# Minibinder mutations against a NIPSNAP domain-containing protein

The target was a NIPSNAP domain-containing protein from Pedobacter cryoconitis.

Target sequence: MITCHLKYIIDPYQVPAFEAYGKKWIQIVNRLGGQHHGYFMPGEGANNIAFALFSFPSLTDYEYYRNQLLTDAESIETFKAAEQNKCIISYERTFVRPVFE

Starting minibinder sequence: QSLFDQLSPEEQEAFIKRMGESYLKFAEKNFPGFDKEAFLKIFENEDLAREFGERALALGEGTLSDHEEFLEDLMEKANQ

The predicted pose of the binder on its target:
């Protein structure tokens, strides 16, 4: 299982735009063979940090997803929207090993 | 060990070819002034083609600029 963790530094004046971005990625990941675990928006504390987690069953499934992002219309629209509204200041994308129970 | 290193040599080659074709189409459509010849030189250098594969596999979500900067960095290296 391939699990990806994202930490976003977002523009706190663009939170609705970033939420829409996150909702799109939940749909895209799930449609392209993954399981999205959700976007986690700022609650209490820092007002500009968000997280996301998603998984794919195998490295082969992740490779397919990665390749499809560049031709999938919704993925490209989502890249463009984030660029236009500048909701993402920076992010860190890390592969992690999940532990349950 | 990177996710790319976990692929077999045949899988690595196929991934580089598929991602190269996909990035070419993506860049021509989305990046004004994209230099196709400079991009293709990446794949004439075995070490740069491998770096492309490793970084492409690790890159994903984000913004349009993240993908453009990735390509520009490798294109610069390939044309030095």
């Amino acid at each position: 299982m391939i699990t990806c963790h994202l930490k976003y530094i977002i523009d706190p004046y663009q939170v609705p735009a970033f939420e829409a971005y996150g909702k799109k990625w939940i749909q895209i990941v799930n449609r392209l063979g993954g399981q999205h675990h959700g976007y986690f928006m700022p609650g209490e504390g820092a007002n500009n940090i968000a997280f996301a987690l998603f998984s794919f069953p195998s490295l082969t499934d992740y490779e397919y997803y990665r390749n499809q992002l560049l031709t999938d219309a919704e993925s490209i629209e989502t890249f463009k929207a984030a660029e236009q509204n500048k909701c993402i200041i920076s992010y860190e994308r890390t592969f992690v090993r999940p532990v349950f129970e | 060990q990177s996710l790319f290193d976990q692929l077999s040599p045949e899988e690595q080659e196929a991934f580089i070819k598929r991602m190269g074709e996909s990035y070419l189409k993506f860049a021509e459509k989305n990046f004004p002034g994209f230099d196709k010849e400079a991009f293709l030189k990446i794949f004439e250098n075995e070490d740069l083609a491998r770096e492309f594969g490793e970084r492409a596999l690790a890159l994903g979500e984000g913004t349009l600029s993240d993908h453009e900067e990735f390509l520009e960095d490798l294109m610069e290296k390939a044309n030095q």

All structures and binding outcomes described here were computed rather than measured.

## Design 1: L57N

L57N, in the binder's third helix, was predicted to impair binding severely relative to the starting design, which served as the reference. Leu57 had rested against target Tyr62 and hydrogen-bonded to it through the backbone. Asparagine kept the bond but lost the packing, as might be expected when a polar amide replaces a hydrocarbon beside an aromatic ring. Binder Tyr23 also stopped packing against target Arg66. The mutation was dropped.

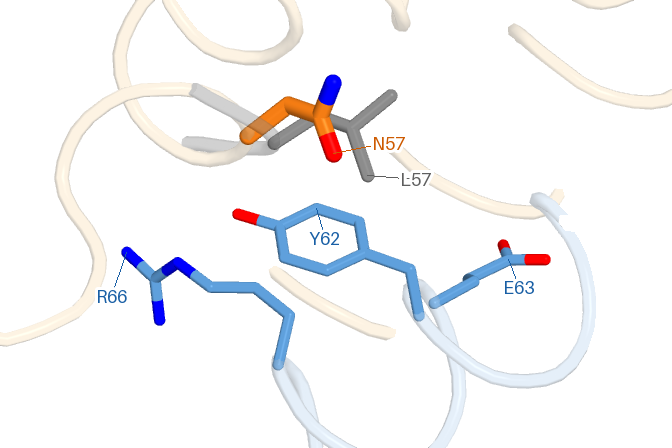
L57N with target Tyr62, Glu63 and Arg66, showing the old side chain in gray, the new one in orange and target residues in blue. These views use one predicted model apiece and draw its polar contacts as dashes; the text counts only contacts that most of the models share.

## Design 2: L59N

Predicted affinity rose with L59N, in the loop after the binder's third helix. The backbone of binder Leu59 had hydrogen-bonded to target Arg66, and with asparagine it reached target Tyr62 and Arg93 as well. Farther along, binder Thr63 gained packing against target Glu83, and the backbones of binder Leu64 and target Phe79 became bonded. Since the new bonds came from the main chain, asparagine probably helped by letting the loop settle differently. This design became the reference.

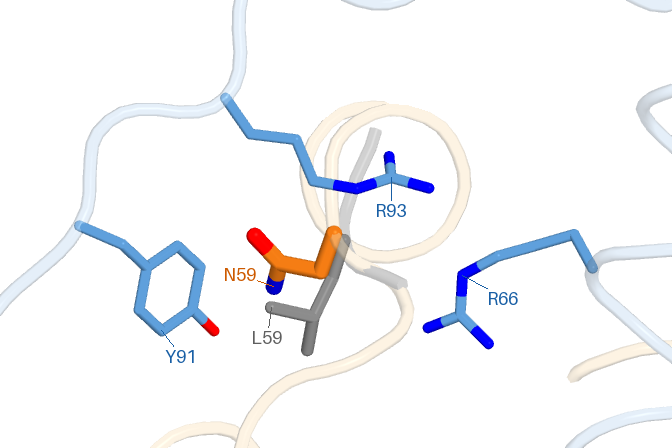
L59N with target Arg66, Tyr91 and Arg93.

## Design 3: L7D

L7D, in a loop near the binder's N-terminus, was predicted to be neutral. Aspartate preserved the contact that leucine had made with target Leu59, but brought a negative charge close to target Glu63. The salt bridge from binder Arg18 to that glutamate disappeared, as did the backbone bond from binder Leu57 to target Tyr62. The contacts did not explain why this cost so little. The reference kept Leu7.

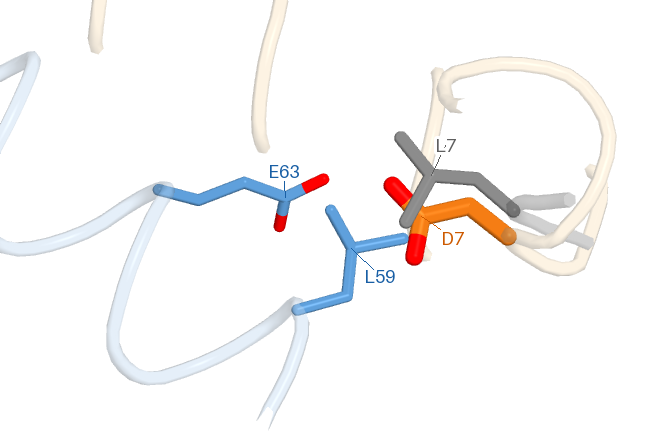
L7D beside target Leu59 and Glu63.

## Design 4: L64H

In the binder's fourth helix, L64H was predicted to be highly damaging. Leucine had lain against target Phe79 and Glu83, with a backbone bond to Phe79. Histidine gave up all of these and touched target Ile76, while binder Phe26 lost its own contact with that isoleucine. The more polar imidazole appeared to be a poor substitute for leucine on this surface, despite new contacts elsewhere. Leu64 stayed.

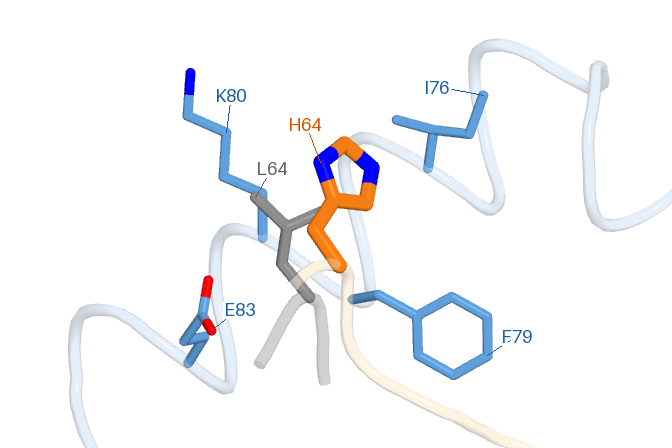
L64H among target Ile76, Phe79, Lys80 and Glu83.

## Design 5: A58L

Predicted affinity fell with A58L, at the end of the binder's third helix. Leucine retained alanine's backbone bond to target Arg93 and added packing against target Phe95, but binder Leu3 lost contact with target Tyr62. Because Leu3 also lay against that phenylalanine, the larger side chain may have crowded an occupied patch. The reference was unchanged.

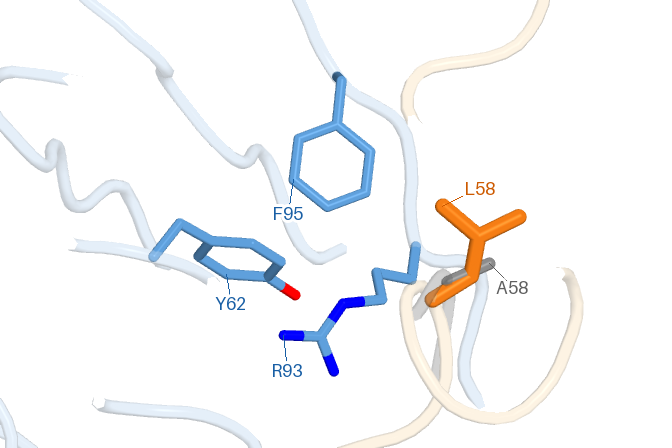
A58L with target Tyr62, Arg93 and Phe95.

## Design 6: G60R

G60R, in the loop between the binder's third and fourth helices, was predicted to be strongly deleterious. Glycine had only grazed target Arg66, Leu69, Phe79 and Arg93. Arginine packed against target Tyr91, but the hydrogen bond from binder Tyr23 to target Arg66 was lost. Sparse contacts need not mean spare room: glycine may have allowed a close approach or a backbone shape that other residues resist. Gly60 was retained.

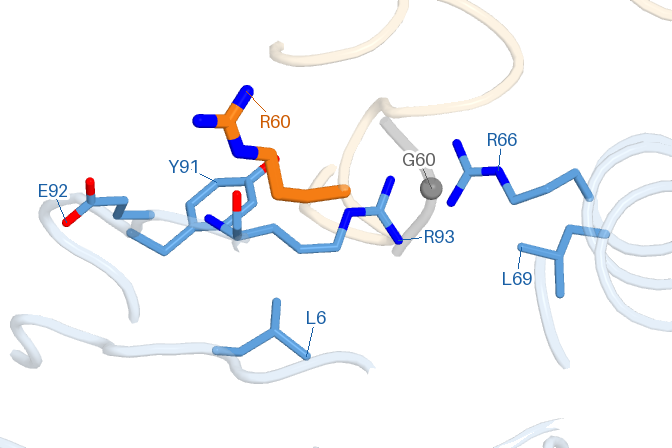
G60R amid target Leu6, Arg66, Leu69, Tyr91, Glu92 and Arg93.

## Design 7: N59A

The loop mutation N59A was predicted to impair binding. Alanine maintained the backbone bonds to target Arg66 and Arg93 but not the bond to target Tyr62, and binder Thr63 no longer packed against target Glu83. Part of what asparagine had brought was thus undone, suggesting that a small side chain alone was not enough to position the loop. Asn59 remained in the reference.

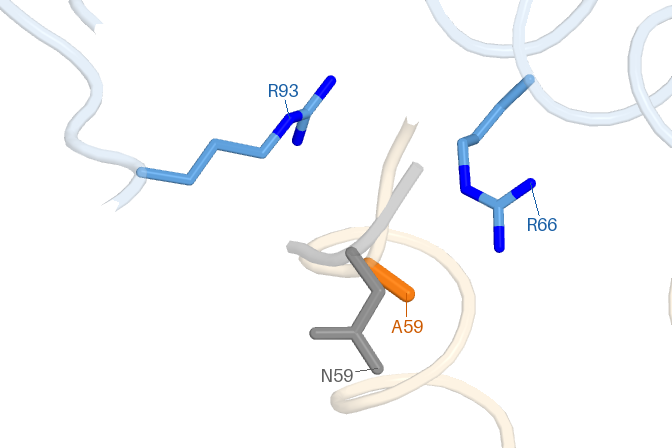
N59A beside target Arg66 and Arg93.

## Design 8: F15P

F15P, in the binder's first helix, was predicted to be damaging. Proline touched target Glu63 as phenylalanine had, but nearby binder Met19 lost its packing against target Leu70, and more distant contacts were both gained and lost. Proline lacks the amide hydrogen that helical bonding needs, so distortion of the helix was a plausible cause. The mutation was not carried forward.

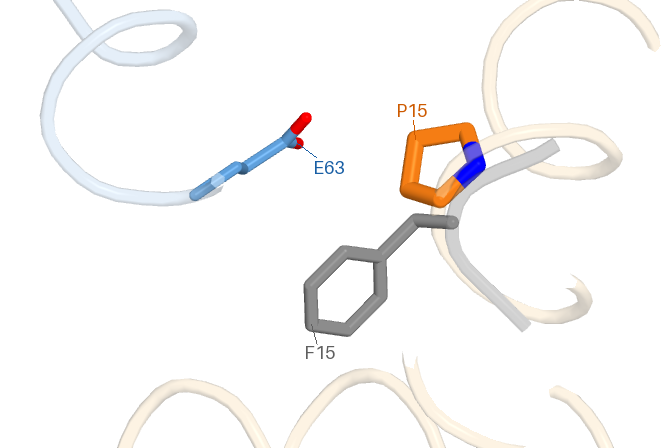
F15P next to target Glu63.

## Design 9: G60M

With G60M, predicted affinity fell. Where the loop glycine had made only glancing contact, methionine lay against target Leu6 and Tyr91, yet binder Tyr23 again lost its hydrogen bond to target Arg66. The penalty was milder than with arginine, perhaps because methionine is both flexible and uncharged, but the added packing brought no net benefit. The reference kept glycine.

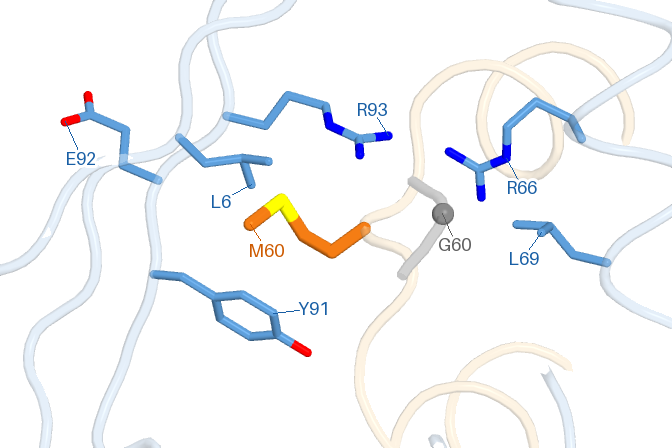
G60M amid target Leu6, Arg66, Leu69, Tyr91, Glu92 and Arg93.

## Design 10: A58D

A58D was predicted to be deleterious. At the end of the third helix, aspartate kept the backbone bond to target Arg93, and both its backbone and that of binder Leu57 gained bonds to target Arg66. In exchange, binder Tyr23 lost its bond to target Arg66, and binder Asn59 its bond to target Arg93. The acid formed no salt bridge with either arginine and seemed merely to rearrange a favorable network. Ala58 stayed.

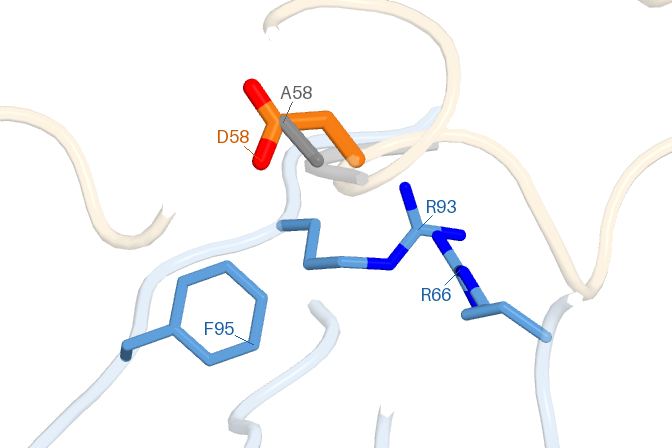
A58D with target Arg66, Arg93 and Phe95.

## Design 11: N59D

Predicted affinity fell sharply with N59D. Although close to asparagine in shape, aspartate lost the backbone bonds to target Tyr62 and Arg93, keeping the one to Arg66. It instead packed against and hydrogen-bonded to target Tyr91, which lost its bond to binder Asp66. The bond from binder Tyr23 to target Arg66 also broke. The charge may have drawn the loop into a less favorable position, and the mutation was discarded.

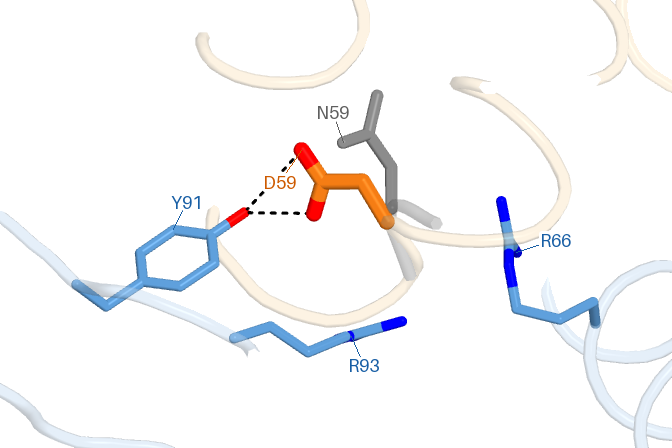
N59D with target Arg66, Tyr91 and Arg93.

## Design 12: S65R

S65R, in the binder's fourth helix, was predicted to be tolerated, with essentially no change in binding. Serine had bonded to target Glu83 through both backbone and side chain. Arginine kept only the backbone bond and made no salt bridge, while binder Thr63 lost a hydrogen bond to the same glutamate. The serine hydroxyl therefore seemed dispensable, but with nothing gained, the reference kept Ser65.

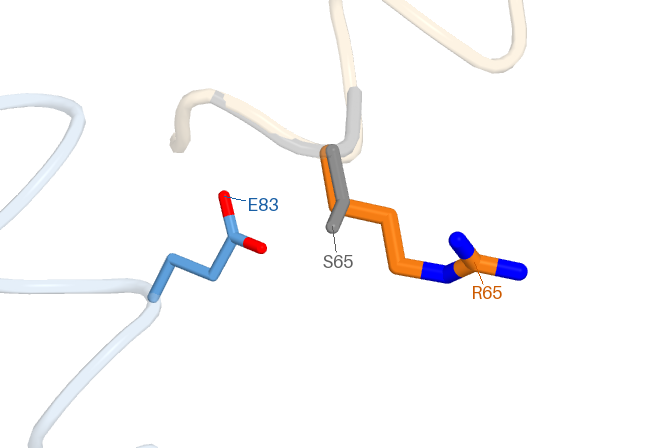
S65R next to target Glu83.

## Design 13: E61Q

The loop mutation E61Q was predicted to impair binding greatly. Glutamate had packed against target Trp25 and Phe54, hydrogen-bonded to target Tyr65 and formed a salt bridge with target Arg93. Glutamine preserved all but the salt bridge and added bonds to target Tyr8 and Tyr91, although binder Asp66 lost its bond to the latter. With the shape nearly unchanged, the missing charge was the likeliest cause. Glu61 was retained.

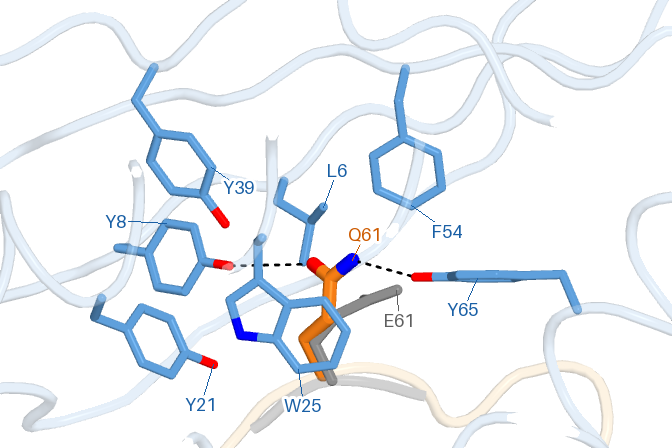
E61Q among target Leu6, Tyr8, Tyr21, Trp25, Tyr39, Phe54 and Tyr65.

## Design 14: N59S

The loop mutation N59S was predicted to improve binding. Serine preserved asparagine's backbone bonds to target Tyr62, Arg66 and Arg93, and its side chain added a hydrogen bond to Arg66. No contacts changed elsewhere. The short, neutral hydroxyl apparently reached the arginine without disturbing the main chain. This design became the reference.

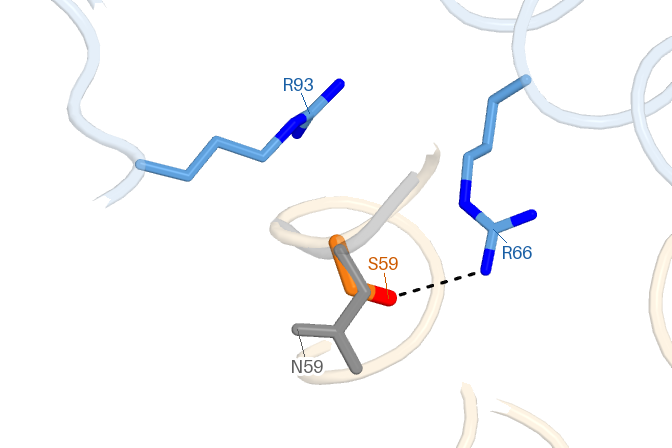
N59S beside target Arg66 and Arg93.

## Design 15: S59I

S59I was predicted to be very damaging. All of serine's bonds to target Tyr62, Arg66 and Arg93 vanished, replaced by a backbone bond to target Tyr91. Binder Leu57 also lost its backbone bond to target Tyr62. Isoleucine has no hydroxyl and branches close to the main chain, which probably forced the loop out of position. Ser59 stayed.

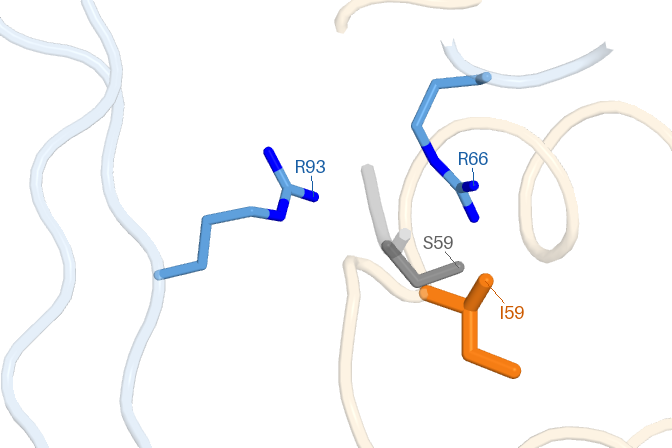
S59I beside target Arg66 and Arg93.

## Design 16: L57N

When L57N was made with Ser59 present, predicted affinity fell steeply. As before, asparagine held the backbone bond to target Tyr62 but did not pack against it. Binder Ser59 lost its bond to that tyrosine, and binder Asp66 its bond to target Tyr91. The same result in both backgrounds suggested that leucine's hydrophobic contact helped anchor the adjoining loop. The reference was unchanged.

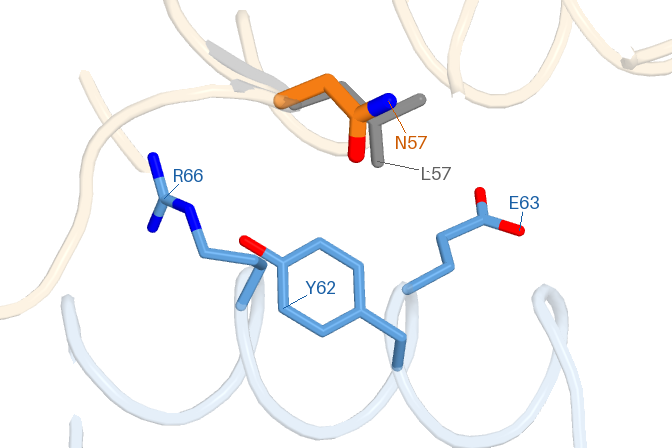
L57N with target Tyr62, Glu63 and Arg66.

## Design 17: G60F

G60F was predicted to be severely deleterious. In place of glycine's light contacts, phenylalanine pressed against target Leu6, Tyr8, Tyr91 and Arg93, while binder Tyr23 lost both its packing and its hydrogen bond with target Arg66. That bond had now disappeared with every replacement of Gly60, suggesting that bulk in the loop disturbed the fit around the arginine. The mutation was dropped.

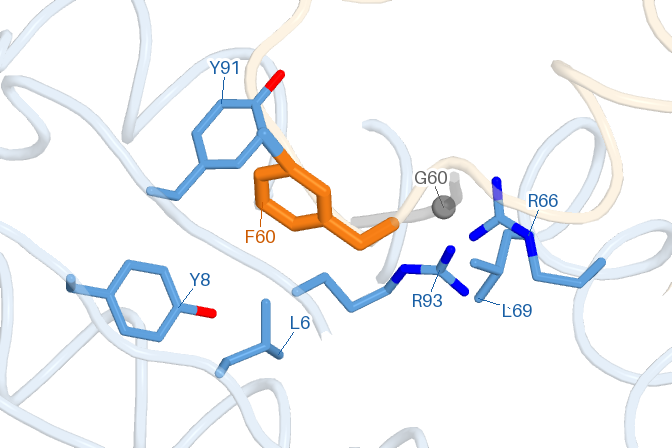
G60F amid target Leu6, Tyr8, Arg66, Leu69, Tyr91 and Arg93.

## The final design

The best design differed from the start only by L59S, reached through L59N and then N59S, and its predicted affinity was far higher.

Final sequence: QSLFDQLSPEEQEAFIKRMGESYLKFAEKNFPGFDKEAFLKIFENEDLAREFGERALASGEGTLSDHEEFLEDLMEKANQ

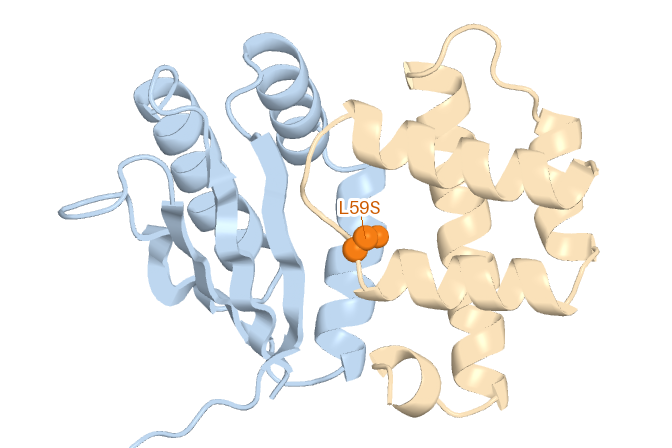
The whole final complex, with the target in pale blue, the binder in pale orange and the L59S side chain as orange spheres.

## What the predictions favored

The modelled interface depended heavily on binder positions 57 to 64. At position 59, the predictions favored a small, neutral, polar residue, serine ahead of asparagine. Both let the backbone bond to target Tyr62, Arg66 and Arg93 together, which leucine, isoleucine, alanine and aspartate did not. They also favored hydrophobic leucines at 57, against target Tyr62, and at 64, against target Phe79, along with a negatively charged glutamate at 61 to pair with target Arg93. Positions 58 and 60 fared best when left small, as alanine and glycine.

The binder's first helix supplied further contacts, including Phe15 against target Glu63 and Tyr23 bonded to target Arg66, a bond lost in many designs with lower predicted affinity. Binder positions 7 and 65 each tolerated the one charged replacement tried.

The predictions argued against polar substitutes for Leu57 or Leu64, proline at 15, neutralizing Glu61, aspartate at 58 or 59, and added bulk at 58 or 60. New contacts generally failed to help when they came at the expense of the existing network around target Tyr62, Arg66 and Arg93.